Editing a nanobody against a bacterial Fido domain-containing protein

The target was a bacterial Fido domain-containing protein: MIQFPTLEEALELHQNLIQHFGGTKGIRDPGLLESALFRPQTGYYKDLAQMAAALMESLLLNHPFVDGNKRTAFFLTDIFLRMNGWKIKIEPQVGYHFIKKNLTGAEVRLPQIDKWIRKHLRRLRSETVS

The starting nanobody, numbered sequentially rather than by an antibody scheme, was: QVQLQESGGGLVQAGSSLRLACAATGSDFRIVAMGWYRQAPGKQRGMVAIIISPSEIIYADSVKGRFTISRDNAKNTVYLQMNSLKPEDTATYYCHAGARRRSSYSVRYDLYWGQGTQVTVSS

Computed backbone of the complex, before any changes:
């Protein structure tokens, strides 16, 4: 069963990112944040990578925070993948710069994000379980 | 508890139109998204259309250009206008909502379903 981030987890992540990287605190539109968080659960997306791409696209386009939306889009997407046994294998700074240069503005598209995620998607190492 | 009540199904000829409505009731919930899913006999339930936000509306490819989803937030009601109906649209149509308790940010969004309304399109 796929695990999805909660509103509390997204808000805590954003607060931590602002504290670490700087920027203005606050939520510009909490409804648009919840819309982005729910979008992967619609049943429309065929696999985990498409769900992650949908989450990232909505965060980038909806711009729910006053500041830190691009970093939040990257890190929350990676957290979503990690909750489900996967990760984005790329240095966070490189991922942020890629988003900043290539995935913002009028040209952001779900297929571009999906392709980028799949290129960097890696399985987390399995742990021994009883 | 969110309760969903569908209306507007029926038997129609191909090429006809139908309008489905679904009212959501319940207190203490934040309803994030509403939409329509359908299930034909022997098939899995599939998304038809969903409104996630005023600017995020998703349609299944098979209904684009023929179906229009809309939402009245004041009434917590979602509508599906189905034009140019085809026999392939025959299914039970289920209202769907994604919601959380208004008082808690630490819970996952839950999925809610109506009882379904039958749409039958004869050739």
């Amino acid at each position: 069963m796929i695990q999805f981030p909660t509103l509390e987890e997204a808000l805590e992540l954003h607060q931590n990112l602002i504290q670490h990287f700087g920027g203005t605190k606050g939520i510009r539109d909490p409804g648009l944040l919840e819309s982005a968080l729910f979008r992967p659960q619609t049943g429309y997306y065929k696999d985990l990578a498409q769900m992650a791409a949908a989450l990232m696209e909505s965060l980038l386009l909806n711009h729910p925070f006053v500041d830190g939306n691009k970093r939040t889009a990257f890190f929350l997407t990676d957290i979503f993948l990690r909750m489900n046994g996967w990760k984005i294998k790329i240095e966070p700074q490189v991922g942020y710069h890629f988003i900043k240069k290539n995935l913002t503005g009028a040209e952001v598209r779900l297929p571009q994000i999906d392709k980028w995620i799949r290129k960097h998607l890696r399985r987390l190492r399995s742990e021994t379980v009883s | 508890q969110v309760q969903l009540q569908e209306s507007g199904g029926g038997l129609v000829q191909a090429g006809s139109s139908l309008r489905l409505a679904c009212a959501a009731t319940g207190s203490d919930f934040r309803i994030v998204a509403m939409g329509w899913y359908r299930q034909a006999p022997g098939k899995q339930r599939g998304m038809v259309a969903i409104i996630i936000s005023p600017s995020e509306i998703i349609y299944a490819d098979s209904v684009k250009g023929r179906f229009t989803i809309s939402r009245d937030n004041a009434k917590n009601t979602v509508y599906l206008q189905m034009n140019s109906l085809k026999p392939e649209d025959t299914a039970t149509y289920y209202c769907h909502a994604g919601a959380r308790r208004r008082s808690s940010y630490s819970v996952r969004y839950d999925l809610y379903w109506g009882q379904g309304t039958q749409v039958t399109v004869s050739s």

All structures and outcomes here were computed, and none was measured in an experiment.

The first design made the edit E56Y in CDR2, where the glutamate formed a salt bridge with target R39 and hydrogen bonds to target S58 and N62. The modelled interface deteriorated sharply. The tyrosine kept both hydrogen bonds and packed against the same two residues, but the salt bridge was gone, and binder I52 lost its backbone hydrogen bond to target S35 and its packing on T42. Pairing with the arginine's charge probably mattered more than the added packing.

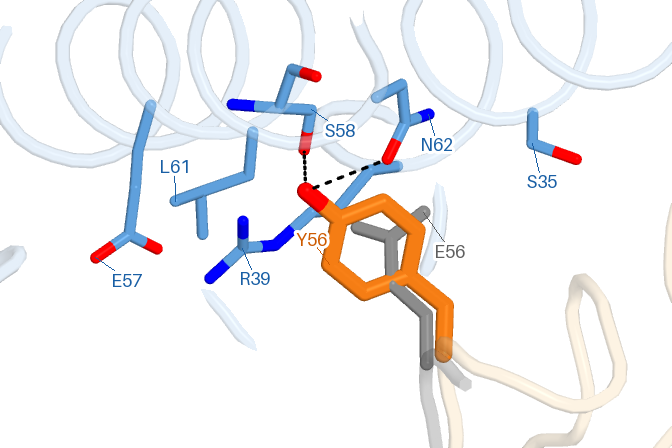
E56Y near target R39, S58 and N62, with the old side chain in gray, the new one in orange and target residues in blue. Dashes in these pictures mark polar contacts in a single prediction; some don't hold up in repeat predictions, and the text doesn't count them.

V32Y changed a CDR1 valine that rested against target E34 and F38. Relative to the starting design, still the incumbent, the modelled interface deteriorated badly. The tyrosine could not be placed reliably, so it is only an inference that the ring was too large for the space the valine filled.

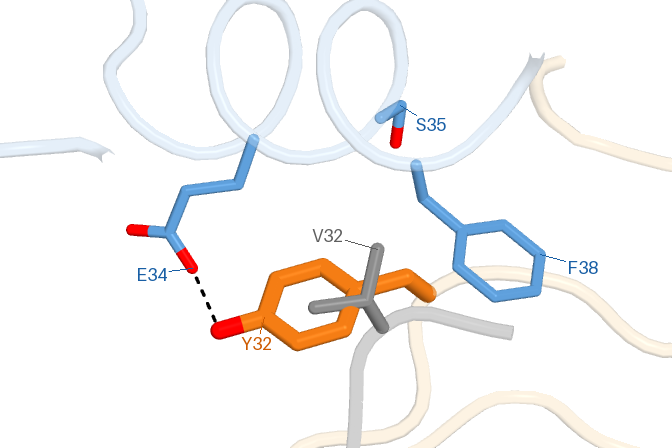
V32Y beside target E34, S35 and F38.

I52W and I58D came together in CDR2. Binder I52 lay against target S35, R39 and T42, with a backbone hydrogen bond to S35, while binder I58 leaned on target Y44. A large deterioration of the modelled interface followed, with no dependable position for either new residue. The bulky indole, a charge replacing a hydrophobic contact, or both could have been responsible.

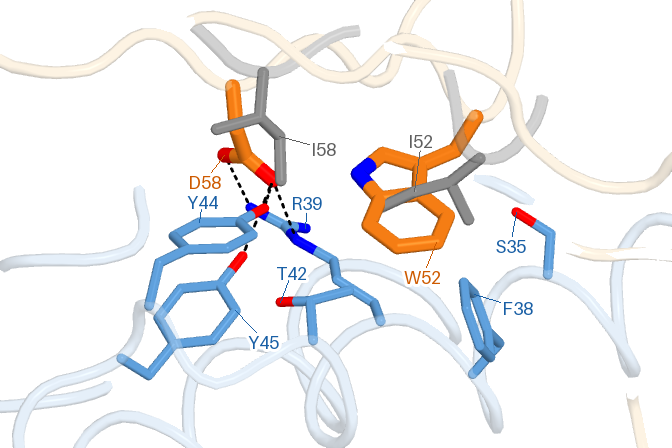
I52W and I58D with target S35, R39, T42 and Y44.

The next design paired S53I in CDR2 with Y105I in CDR3. The serine only grazed target L32 and S35, whereas the tyrosine packed against target L7, E8 and L11 and shared a backbone-to-backbone hydrogen bond with E8. The modelled interface improved, and this became the incumbent. Binder I105 kept all but the L11 contact, suggesting that an aliphatic side chain sufficed there, and binder I53 brushed target G31 and S35. Binder P54 gained packing on target L32, although the hydrogen bonds from binder I52 to target S35 and binder E56 to target N62 disappeared. Neither edit could be credited alone.

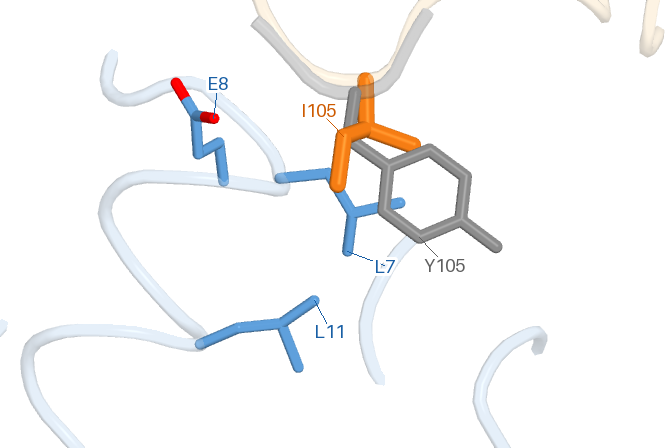
Y105I against target L7, E8 and L11.

I58L exchanged the isoleucine lying on target Y44 for its isomer. The modelled interface was essentially unchanged, and the incumbent stayed. Leucine still met Y44 and also reached target T42, so either branching pattern seemed acceptable.

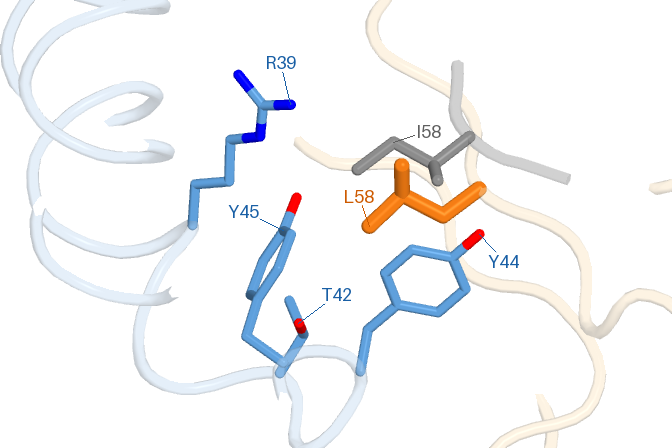
I58L among target R39, T42, Y44 and Y45.

V107G and R108L altered neighbouring CDR3 residues with only glancing contacts, the valine to target T6 and the arginine to target I2 and T6. The modelled interface deteriorated severely, and the placement of both new residues was uncertain. Such light contacts did not explain the loss. Added flexibility from glycine or removal of the charge may have disturbed the loop.

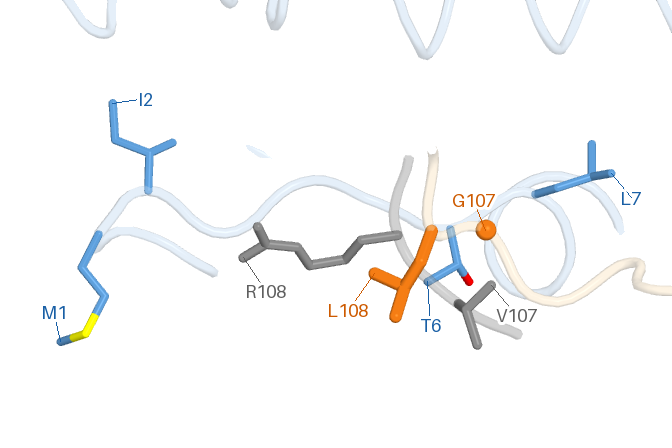
V107G and R108L near target M1, I2, T6 and L7.

I52L was then combined with D110E. Binder I52 at this point packed against target S35 and R39, while D110, in CDR3, had no consistent contact with the target. The modelled interface improved, and both edits passed into the new incumbent. The leucine packed only on R39, the glutamate still had no steady partner, and binder Y109 gained a backbone hydrogen bond to target Q41. A small adjustment in how the loops sat was a plausible cause, and either edit could have produced it.

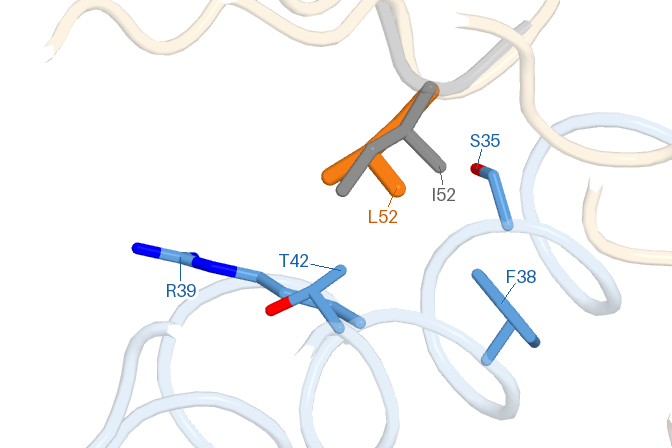
I52L with target S35, F38, R39 and T42.

Y59I replaced a CDR2 tyrosine that only skimmed target Y44. The modelled interface stayed about level, and the edit was not kept. Isoleucine made the same marginal contact, as expected of a position contributing little to the interface.

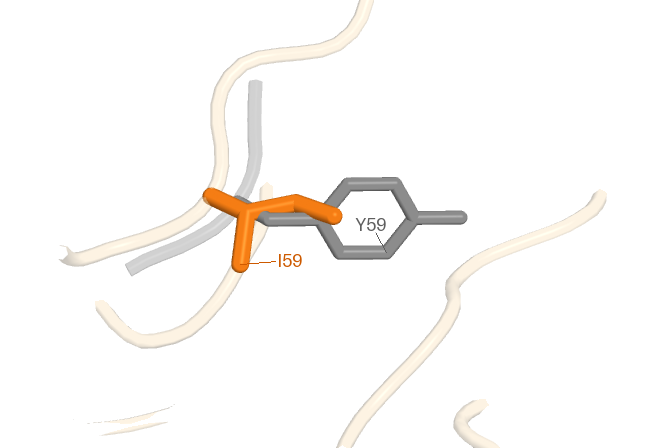
Y59I, with no target residue close enough to be drawn.

L52N put a polar amide in place of the leucine resting on target R39. The modelled interface deteriorated. Asparagine made only faint contact with target S35, F38, R39 and T42, and a new hydrogen bond from binder E56 to target S35 did not compensate. The position probably needed nonpolar surface to lay against the arginine.

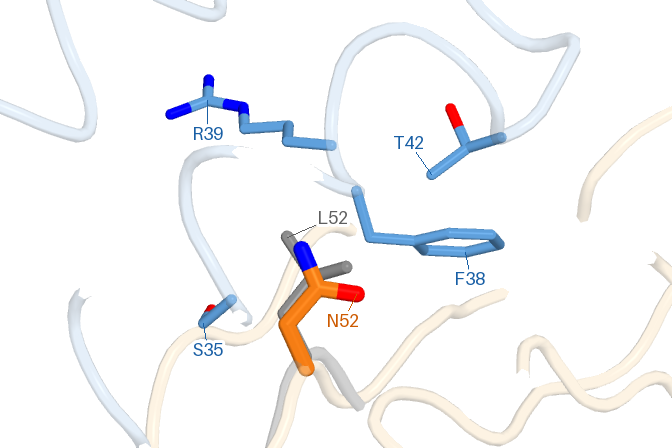
L52N beside target S35, F38, R39 and T42.

L52Y gave the same binder position, again starting from leucine on target R39, an aromatic ring. Here too the modelled interface deteriorated. Tyrosine kept the R39 contact and added packing and a hydrogen bond to target T42, so the contacts did not account for the result. The larger, more rigid side chain may have fitted less comfortably.

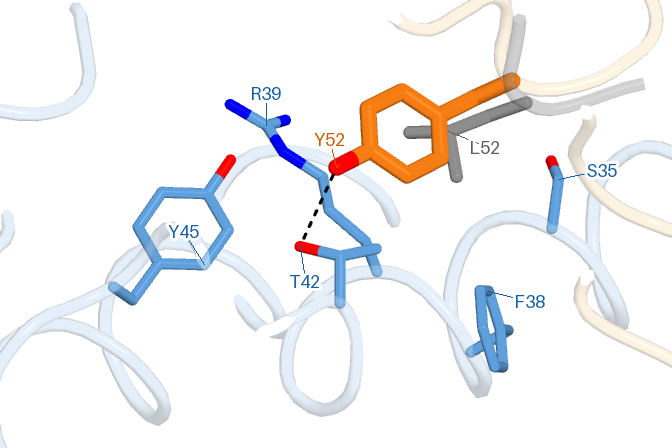
L52Y with target S35, F38, R39, T42 and Y45.

Another design joined L52F to Y109H. The leucine lay on target R39, and the CDR3 tyrosine packed against target E34, L37 and F38, with a hydrogen bond to E34 and a backbone hydrogen bond to Q41. The deterioration of the modelled interface was large. Phenylalanine touched target F38, R39 and T42, while histidine held on to E34 and F38 but lost L37 and Q41. The smaller ring at 109 probably covered the target helix less well, though the aromatic at 52 may have shared the blame.

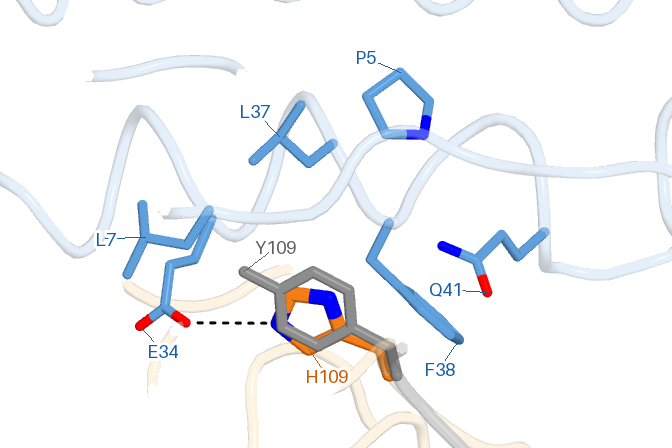
Y109H facing target E34, L37, F38 and Q41.

V32Y was next paired with I58V, changing the valine on target E34 and F38 and the isoleucine on target Y44. The modelled interface deteriorated steeply, and neither residue could be positioned with confidence. Because V32Y had done similar damage alone, it was the likelier cause, and the effect of valine at 58 remained unknown.

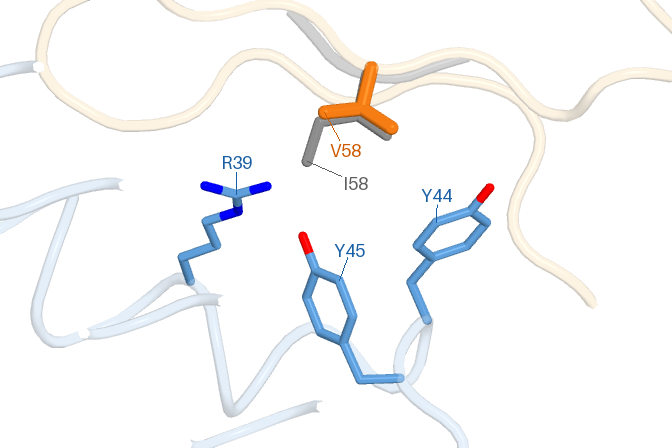
I58V, laid onto the earlier design's pose, near target R39, Y44 and Y45.

I50N and Y109A replaced a CDR2 isoleucine that packed against target T42 and the tyrosine that engaged target E34, L37, F38 and Q41. The modelled interface deteriorated greatly. Asparagine scarcely reached T42, and alanine retained only F38, which binder L52 now also touched. Both edits removed packing and their effects could not be separated, but the result again fitted an important role for the tyrosine's ring and hydroxyl.

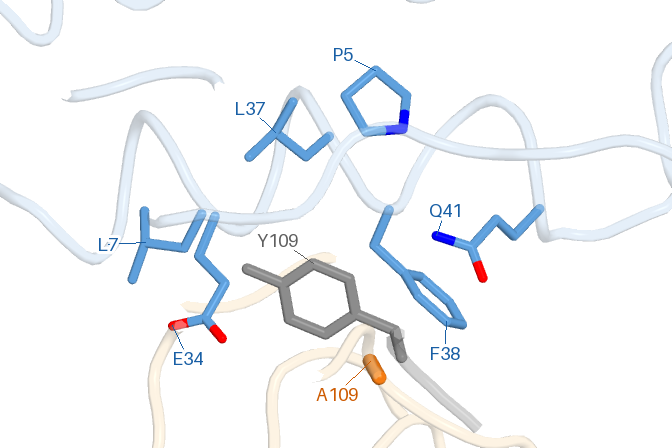
Y109A opposite target E34, L37, F38 and Q41.

I58L was tried again, now in the incumbent carrying L52 and E110, where the isoleucine still lay on target Y44. The modelled interface showed no real change, and isoleucine was retained. This time leucine only brushed target R39 and Y45, suggesting that close packing from this position onto Y44 was dispensable.

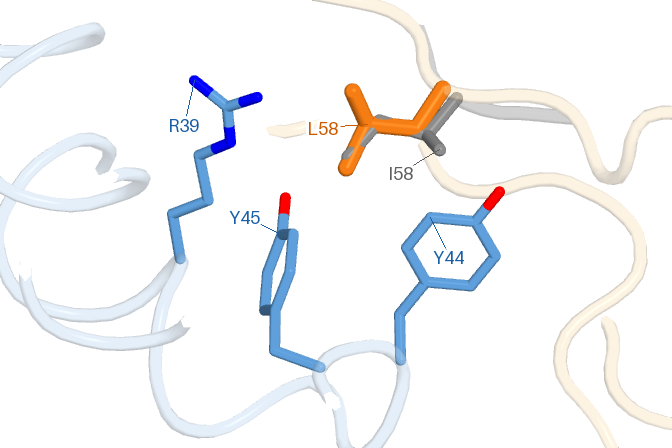
I58L beside target R39, Y44 and Y45.

L52I and I105T restored isoleucine where leucine met target R39 and put threonine where isoleucine packed on target L7 and E8, with a backbone hydrogen bond to E8. The modelled interface deteriorated markedly. Binder I52 touched target S35 and R39, and binder Y109 lost its backbone hydrogen bond to target Q41. Threonine made backbone-to-backbone hydrogen bonds with both L7 and E8 but packed only on L7. Reduced hydrophobic cover at 105 may have compounded the reversal at 52, though neither was isolated.

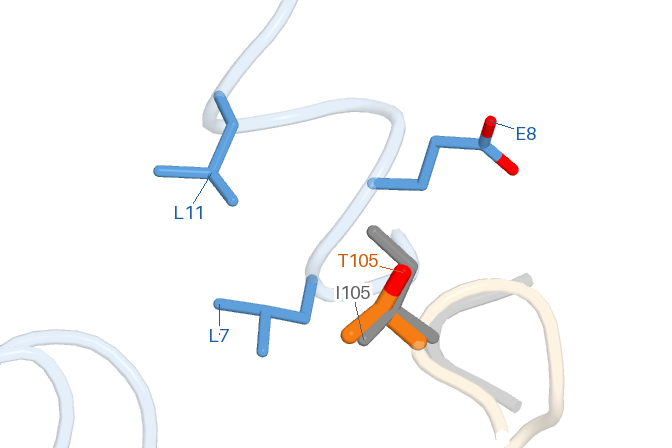
I105T against target L7, E8 and L11.

I58L was also combined with V107A, altering the isoleucine on target Y44 and the valine that grazed target T6. The modelled interface held steady, so the incumbent stood. Leucine lightly touched target R39 and Y45, and alanine still grazed T6. The full valine side chain thus appeared unnecessary, which pointed to glycine itself or to R108L as the trouble in the earlier pair.

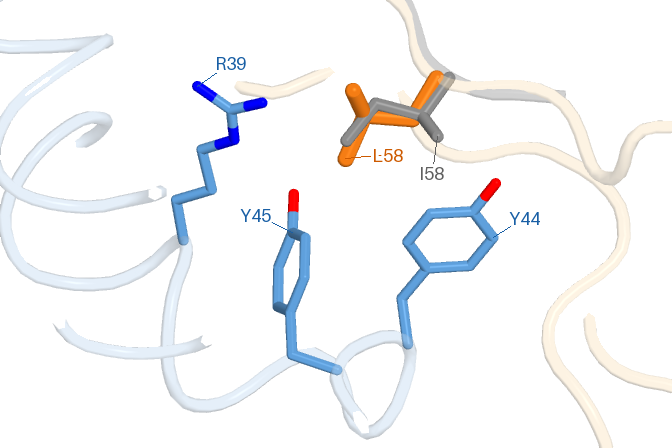
I58L near target R39, Y44 and Y45.

L111H changed a CDR3 leucine that packed against target F38. The modelled interface improved, and the edit was kept. Histidine preserved that contact while packing against and hydrogen bonding to target Q41, to which binder Y109 lost its backbone hydrogen bond. Binder H96 also came onto target F38, and framework D61 gained a hydrogen bond to target Y44. A polar ring probably suited a spot bordered by both an aromatic side chain and an amide.

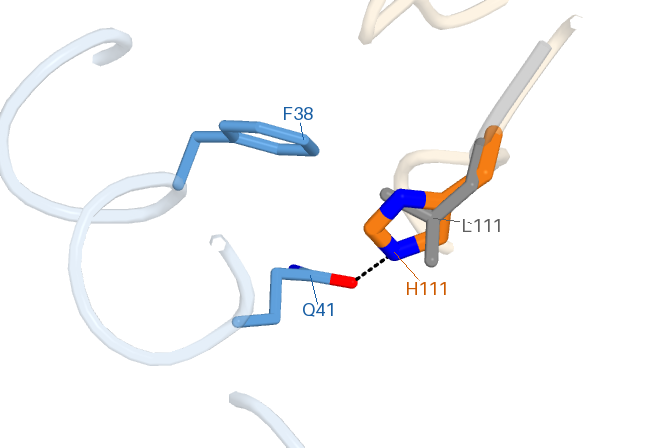
L111H with target F38 and Q41.

That design was the best overall. With S53I, Y105I, I52L, D110E and L111H, its modelled interface was greatly improved over the start and was predicted with confidence. Its sequence was: QVQLQESGGGLVQAGSSLRLACAATGSDFRIVAMGWYRQAPGKQRGMVAIILIPSEIIYADSVKGRFTISRDNAKNTVYLQMNSLKPEDTATYYCHAGARRRSSISVRYEHYWGQGTQVTVSS

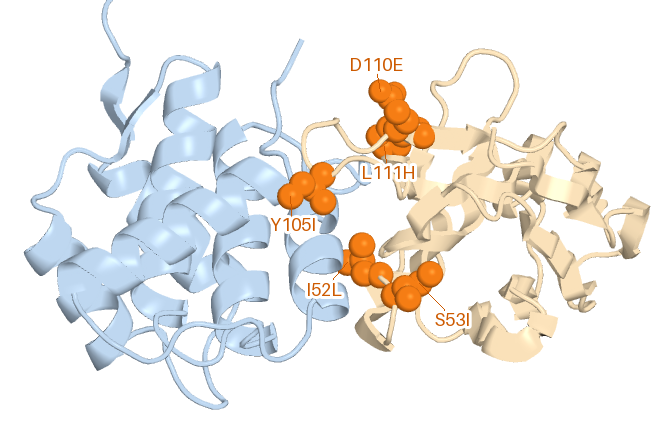
The whole final complex, with the target in pale blue, the binder in pale orange and side chains that differ from the start as orange spheres.

The predictions favored a binder that covered target F38 and answered the charges on either side of it. Binder V32, A33, H96, Y109 and H111 surrounded that phenylalanine, with a compact side chain preferred at 32, tyrosine at 109 reaching target E34 and L37, and histidine at 111 adding a hydrogen bond to target Q41. Binder R30 and R100 formed salt bridges with target E34, and an acidic residue at binder 56 paired with target R39, despite lying close to the like charge of target E57.

Around this core, the predictions favored medium-sized aliphatic side chains: binder L52 on target R39, binder I50 on target T42, and binder I105 on target L7 and E8, where backbone pairing added support. The framework contributed too, with Y37 hydrogen bonding to the backbone of target T42, and M47 and D61 meeting target Y44. Binder positions 58, 59 and 107 tolerated leucine, isoleucine and alanine respectively, without gain.

The clearest things to avoid, by these predictions, were tyrosine at binder 32 or 56 and asparagine or tyrosine at 52. Shrinking Y109, making 50 or 105 polar, placing aspartate at 58, and combining V107G with R108L also looked unfavorable, although that evidence came only from paired edits.